Mutations in a minibinder against a Virgibacillus gamma-glutamylcyclotransferase family protein

The starting design is a 78-residue minibinder that lays its first two helices against a gamma-glutamylcyclotransferase family protein from Virgibacillus. All structures and binding outcomes described here are computed predictions, not experimental observations.

Target sequence: MSEKYMVFVYGTLRKEESNNEFLANSRLVAEGAWTAGKLYSTTSYYPVLEKYKYGKVYGELYEVTKDKLEELDVLEGYIGEGKNNLYDRIEQTIFTDKASWLAYLYVMSIKSMEMRLSVIESGDWKRHVP

Starting binder sequence: NYLFMIFRLETIHDNIGDAELAIKFVRVIQRQLAESGDESEVGREAKRTLEEILEALERGNLDDALELIERLKEIFRQ

On binder helix 1, Phe4 and Phe7 cover a largely hydrophobic target patch around Leu86 and Met115, while Arg8 hydrogen bonds to the backbone of target Leu75. Helix 2 crosses target Val74, pairs Arg31 with target Glu21, and hydrogen bonds through Gln32 to target Tyr46. Both helices touch target Ile79. Each variant is made from the running best, initially this design, and compared with it.

Asn1His/Phe25Leu changes the binder's first residue, which grazes target Thr43 and Ser44, and a helix 2 ring lying on target Val74, Gly77 and Ile79. Predicted binding is weaker. The pose shifts, His1 makes a backbone hydrogen bond to target Ser44, and Leu25 retains only Val74. Reduced coverage by leucine may be responsible, though the two mutations are not separated.

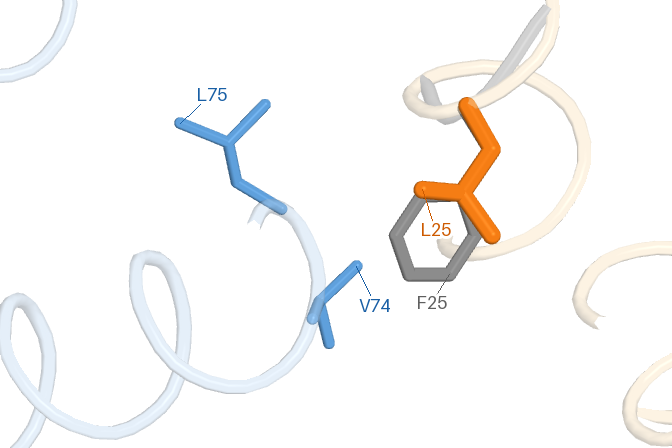
Phe25Leu near target Val74 and Leu75, with the old binder laid onto the new pose (old side chain gray, new orange, target residues blue). These views use one predicted model apiece and draw its polar contacts as dashes; the description keeps to bonds found in a majority of the models.

Phe7Asp replaces a helix 1 ring that contacts target Leu86, Lys111, Glu114 and Met115. The variant underperforms in silico and cannot be placed reliably on the target. A short carboxylate probably suits this nonpolar surface poorly.

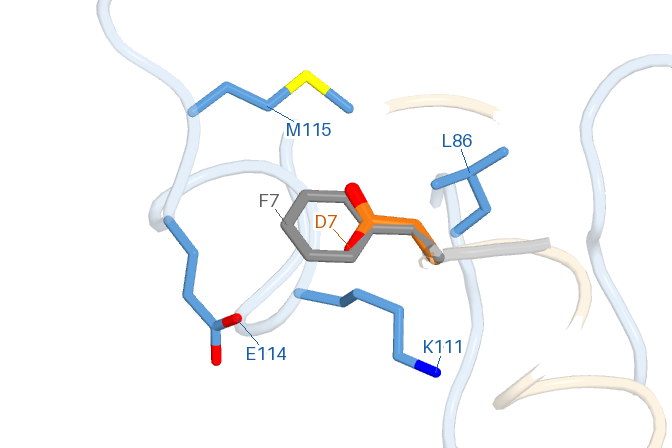
Phe7Asp laid onto the earlier pose, with target Leu86, Lys111, Glu114 and Met115.

Asp14Lys reverses the charge of a helix 1 residue hydrogen bonded to target Asn84. The result is a predicted loss, with an uncertain binding mode. Repulsion from nearby target Lys111 is one possible cause.

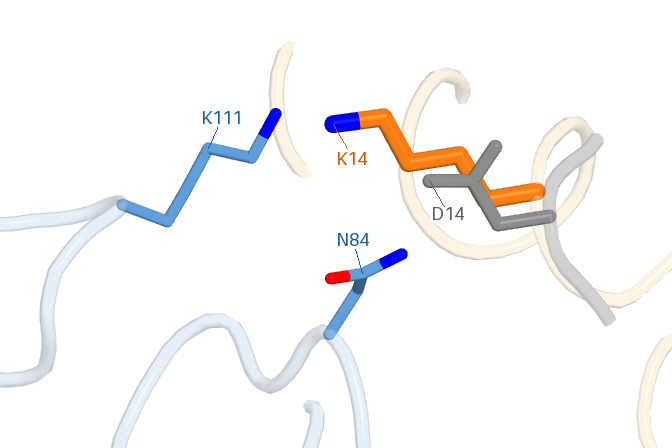
Asp14Lys with target Asn84 and Lys111.

Glu35Gln alters a helix 2 residue lying close to target Glu21. This variant is predicted to bind more tightly and becomes the running best. Binder Gln35 and Arg31 both gain hydrogen bonds to the backbone of target Ser18, and Arg31 settles against Glu21. The amide likely relieves repulsion between the acids while adding a hydrogen bond donor of similar size.

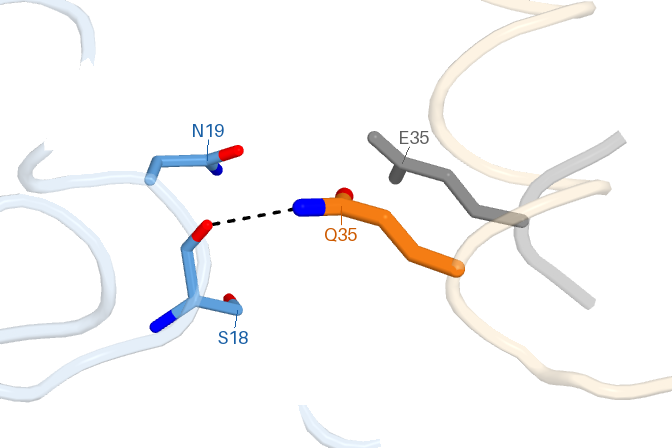
Glu35Gln with target Ser18 and Asn19.

In Phe4Ser/Lys24Leu, the original ring sits among target Tyr46, Leu86, Tyr87 and Met115, and the helix 2 lysine rests on target Val74. The pair is predicted to bind worse. Ser4 hydrogen bonds to target Ser44 and Tyr46 but keeps nonpolar contact only with Met115, while Leu24 still meets Val74. The new polar bonds probably do not make up for the lost hydrophobic bulk.

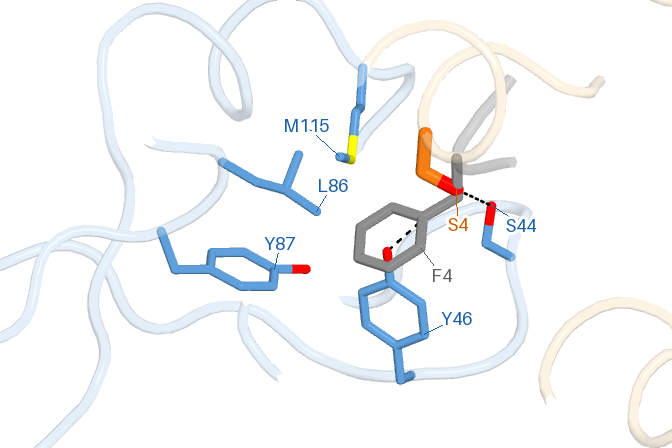
Phe4Ser with target Ser44, Tyr46, Leu86, Tyr87 and Met115.

Arg31Met replaces a helix 2 arginine that hydrogen bonds to target Ser18 and Asn19, forms a salt bridge with Glu21 and leans on Phe22. Predicted binding is essentially unchanged, and the mutation is not kept. Met31 retains only the Phe22 contact, suggesting that the polar interactions bring little net benefit, perhaps because water competes for them.

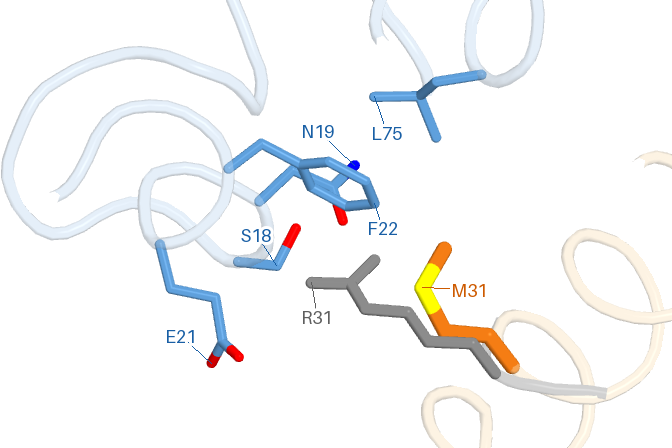
Arg31Met with target Ser18, Asn19, Glu21 and Phe22.

Phe7Glu exchanges the ring that now lies against target Leu86, Lys111 and Met115. A large predicted loss follows. Glu7 hydrogen bonds to target Tyr46 and still touches Leu86, but binder Phe4 loses target Leu86 and Tyr87. As with aspartate, an acid seems ill suited to this patch, and here it also disturbs the neighboring packing.

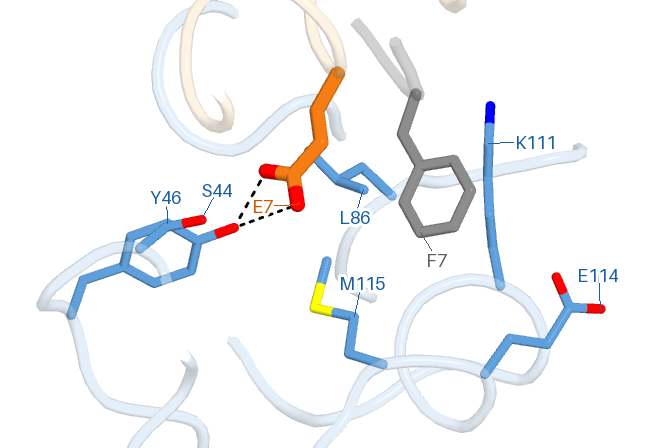
Phe7Glu with target Tyr46, Leu86, Lys111 and Met115.

Arg8Phe/Arg31Asn replaces two arginines, the first contacting target Leu86 and the Leu75 backbone, the second target Ser18, Asn19, Glu21 and Phe22. Predicted binding is much weaker. Phe8 lies on target Gly77 and Leu86 but cannot donate the hydrogen bond to Leu75, and Asn31 has no consistent partner. Since methionine is tolerated at position 31, suspicion falls on position 8, although losing Phe22 may also matter.

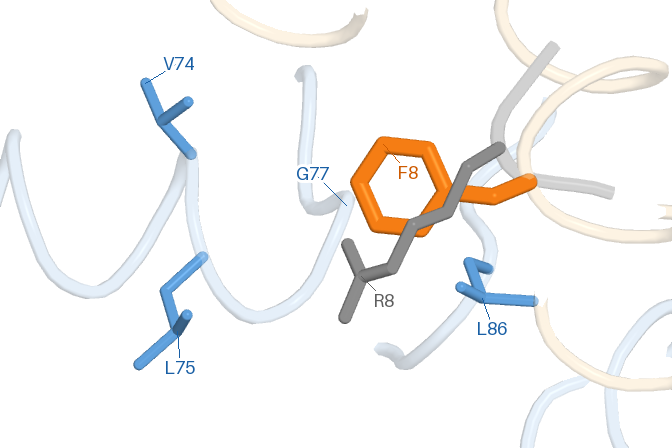
Arg8Phe with target Val74, Leu75, Gly77 and Leu86.

Thr11Phe/Asn15Ile changes two helix 1 residues beside target Ile79, which the threonine contacts and the asparagine only brushes. The variant is predicted to bind more weakly. Ile15 remains marginal, while Phe11 meets target Gly77, Asn85, Leu86 and Lys111 instead of Ile79. Binder Phe4 and Phe7 both lose Leu86, so the added ring may compete with them for the same surface.

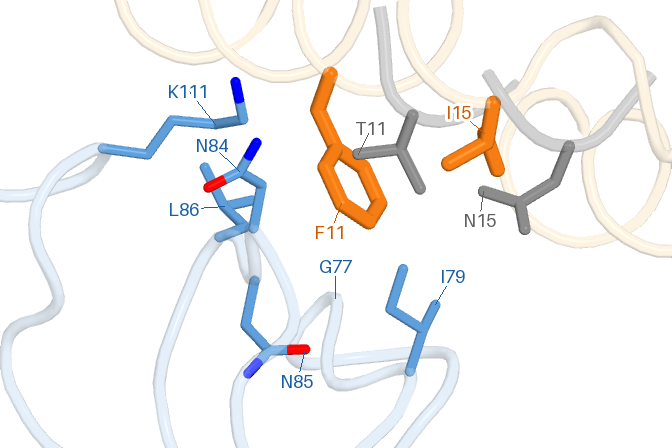
Thr11Phe/Asn15Ile with target Gly77, Ile79, Asn85, Leu86 and Lys111.

Phe7Ser/Val28Ala replaces the ring on target Leu86, Lys111 and Met115 and a helix 2 valine on target Val74 and Leu75. It underperforms markedly in silico, and no dependable pose emerges. Stripping nonpolar surface from both helices probably leaves too little to seat the binder.

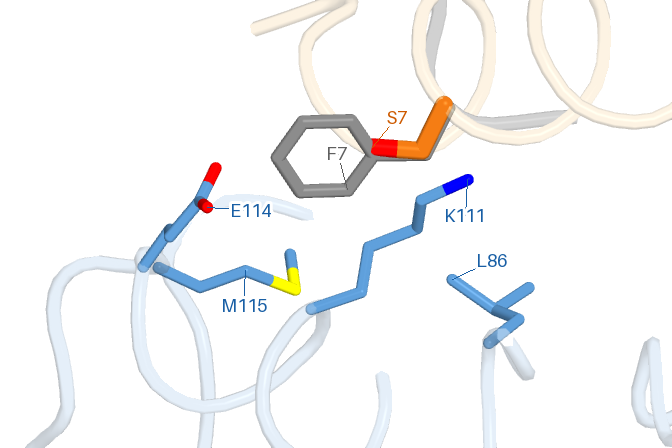
Phe7Ser laid onto the earlier pose, with target Leu86, Lys111, Glu114 and Met115.

Lys24Phe/Val28Ile alters two helix 2 residues that share target Val74, with the valine also reaching Leu75. The predicted loss is large, and the binder's placement is uncertain. The bulkier side chains may crowd this close approach, but there are no reliable contacts to confirm it.

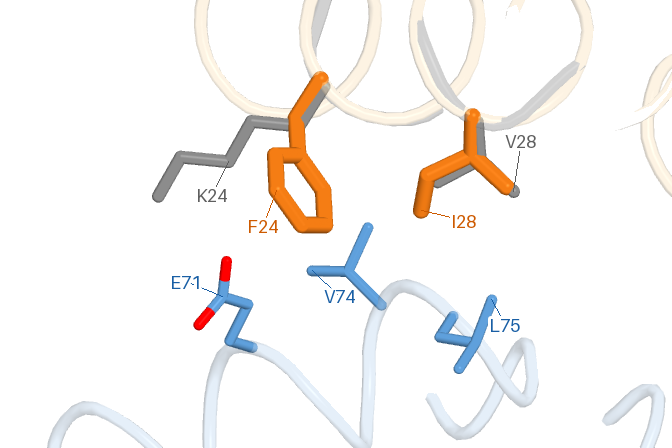
Lys24Phe/Val28Ile laid onto the earlier pose, with target Glu71, Val74 and Leu75.

Leu3His/Phe4Ile changes a helix 1 leucine that skims target Ser44 and Met115, and the ring on target Tyr46, Leu86, Tyr87 and Met115. The variant is predicted to bind about as well as the running best and is not carried forward. His3 makes no lasting contact, while Ile4 keeps all the ring's partners except Tyr87. Position 4 apparently need not be aromatic.

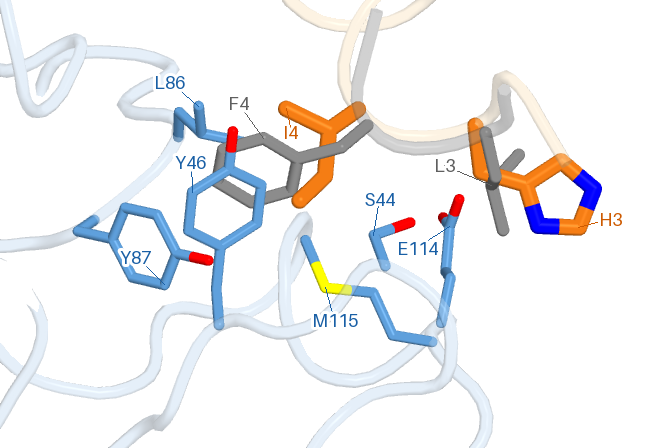
Leu3His/Phe4Ile with target Ser44, Tyr46, Leu86, Tyr87 and Met115.

Phe4Gln/Lys24Val replaces that same ring in the target's Tyr46 patch, along with the lysine on target Val74. It is predicted to bind far worse, with no well-defined pose. As with serine, a polar residue at position 4 is a plausible cause, but both variants also remove binder Lys24, which could contribute.

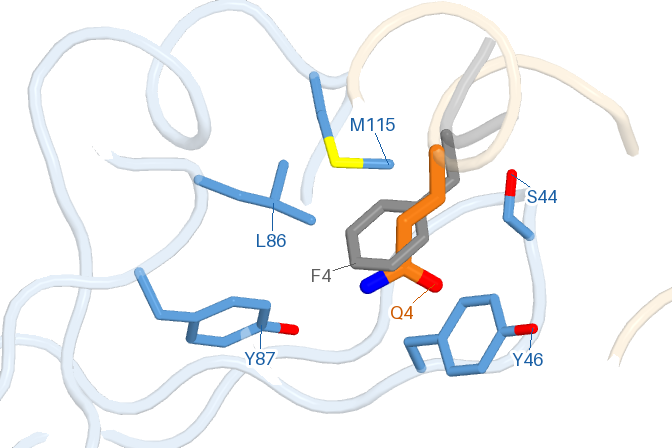
Phe4Gln laid onto the earlier pose, with target Tyr46, Leu86, Tyr87 and Met115.

Phe4Met/Asn15Val again exchanges the ring on target Tyr46, Leu86, Tyr87 and Met115, together with the asparagine at the edge of target Ile79. The pair outperforms the running best in silico, and both mutations are carried forward. Met4 preserves the ring's contacts and Val15 closes onto Ile79, although binder Thr11 loses Ile79 and Gln35 loses its bond to target Ser18. Flexible methionine may fit the patch well, and valine offers Ile79 a nonpolar partner; either or both could explain the gain.

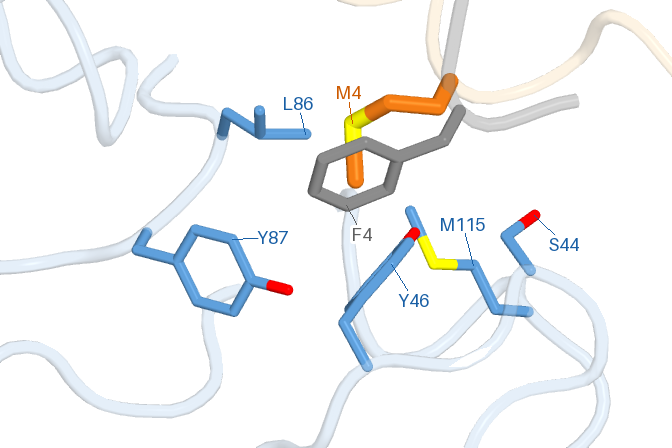
Phe4Met with target Tyr46, Leu86, Tyr87 and Met115.

Leu3Met/Arg8Lys alters a leucine in slight contact with target Met115 and the arginine that engages target Leu86 and the Leu75 backbone. Predicted binding is far weaker. Met3 has no stable partner. Lys8 still hydrogen bonds to Leu75 but lies against it instead of Leu86, and binder Arg31 loses its bond to target Asn19. These modest shifts explain the size of the loss only partly, though arginine's flat guanidinium may fit in a way that lysine cannot.

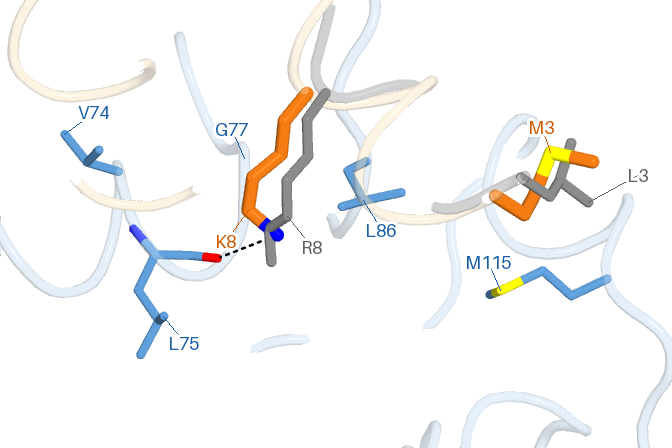
Leu3Met/Arg8Lys with target Leu75, Gly77, Leu86 and Met115.

Arg31Pro replaces the arginine now contacting target Asn19, Glu21 and Phe22. The outcome is a predicted loss. Pro31 holds none of these partners, including the Phe22 that methionine retains. Lacking a backbone amide hydrogen, proline may also distort helix 2.

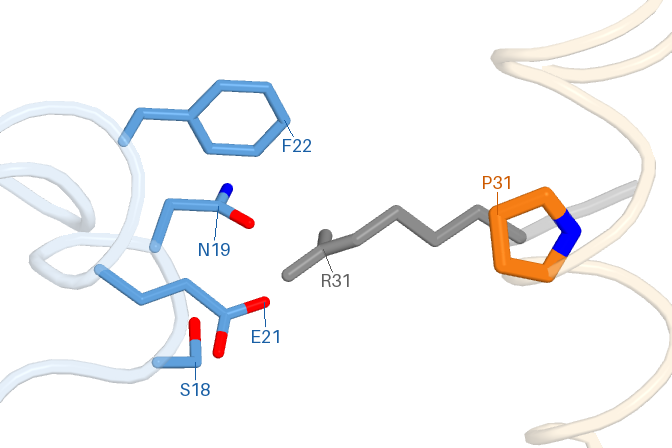
Arg31Pro with target Ser18, Asn19, Glu21 and Phe22.

Thr11Val/Leu21Tyr changes a threonine that now only grazes target Gly77, Ile79, Asn84 and Lys111, and a helix 2 leucine at the fringe of target Val74. It gives a predicted gain and becomes the running best. Val11 rests on Ile79, while Tyr21 merely brushes target Val74, Tyr78 and Ile79. Swapping a hydroxyl for a methyl at position 11 probably improves packing without adding bulk, though the tyrosine may share the credit.

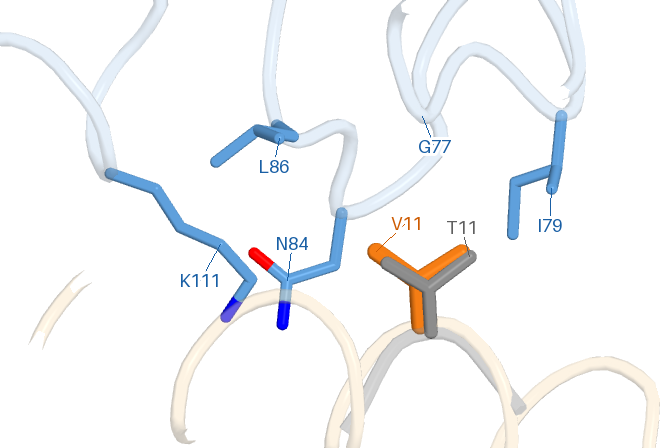
Thr11Val with target Gly77, Ile79, Asn84 and Lys111.

Arg8Asn/Phe25Leu replaces the arginine on target Leu75 and Leu86 and the ring spanning target Val74, Gly77 and Ile79. The variant is predicted to bind much more weakly, and its position on the target is unresolved. Asparagine is probably too short to reach the Leu75 backbone, and leucine may again cover less than the ring.

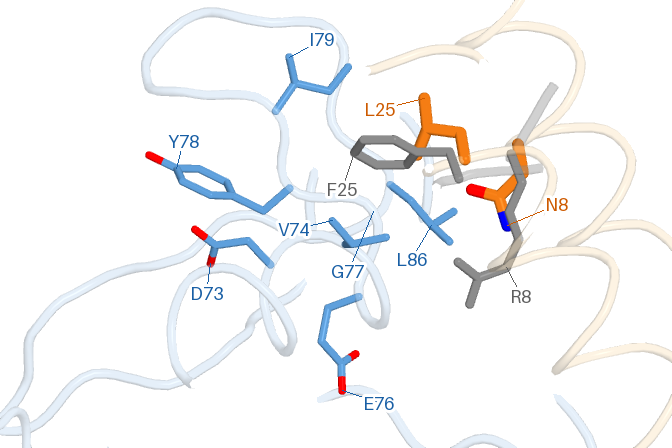
Arg8Asn/Phe25Leu with target Val74, Gly77, Ile79 and Leu86.

Asp14Glu lengthens a helix 1 acid that now lies just within reach of target Ile79 and Asn84. There is no appreciable predicted change, so aspartate stays. Glu14 makes fuller contact with both residues, a benefit perhaps offset by its greater flexibility.

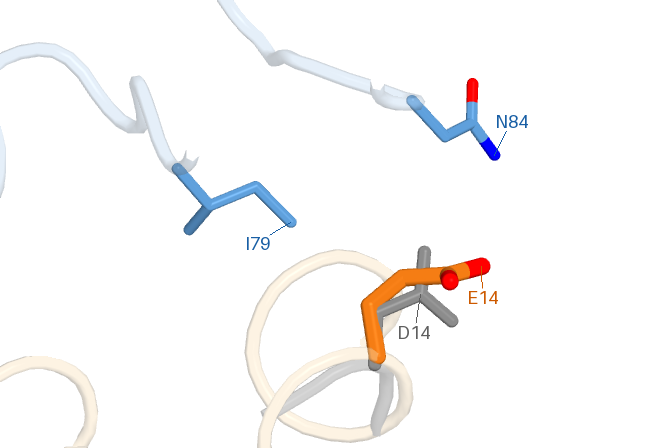
Asp14Glu with target Ile79 and Asn84.

The best design overall carries Phe4Met/Thr11Val/Asn15Val/Leu21Tyr/Glu35Gln. It is predicted to bind far better than the starting design, and its interface is modelled with confidence.

Final binder sequence: NYLMMIFRLEVIHDVIGDAEYAIKFVRVIQRQLAQSGDESEVGREAKRTLEEILEALERGNLDDALELIERLKEIFRQ

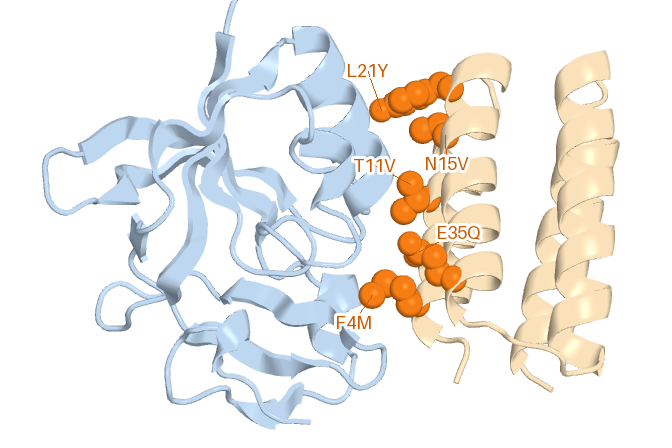
The final complex, with the target pale blue, the binder pale orange and side chains that differ from the start as orange spheres.

For this target, the predictions favor a hydrophobic binder face with carefully sized side chains. Binder positions 4 and 7 cover the target patch around Tyr46, Leu86 and Met115, with methionine, phenylalanine or isoleucine suitable at 4 and phenylalanine at 7. Compact valines at 11 and 15 suit target Ile79, while binder Lys24, Phe25 and Val28 surround target Val74. Several of these preferences rest on paired mutations and remain tentative.

Among polar residues, the predictions favor binder Arg8 against the target Leu75 backbone, neutral Gln35 near target Glu21, and an acid over lysine at 14. Position 31 accepts arginine or methionine, both long enough to reach target Phe22. The final model also links binder Gln32 to target Tyr46 and binder Glu10 to target Lys111, though neither position is varied. The changes to avoid, on these predictions, are polar or acidic residues at 4 and 7, replacement of Arg8 even by lysine, a smaller side chain at 25, extra bulk at 11 or at 24 and 28 together, and proline at 31.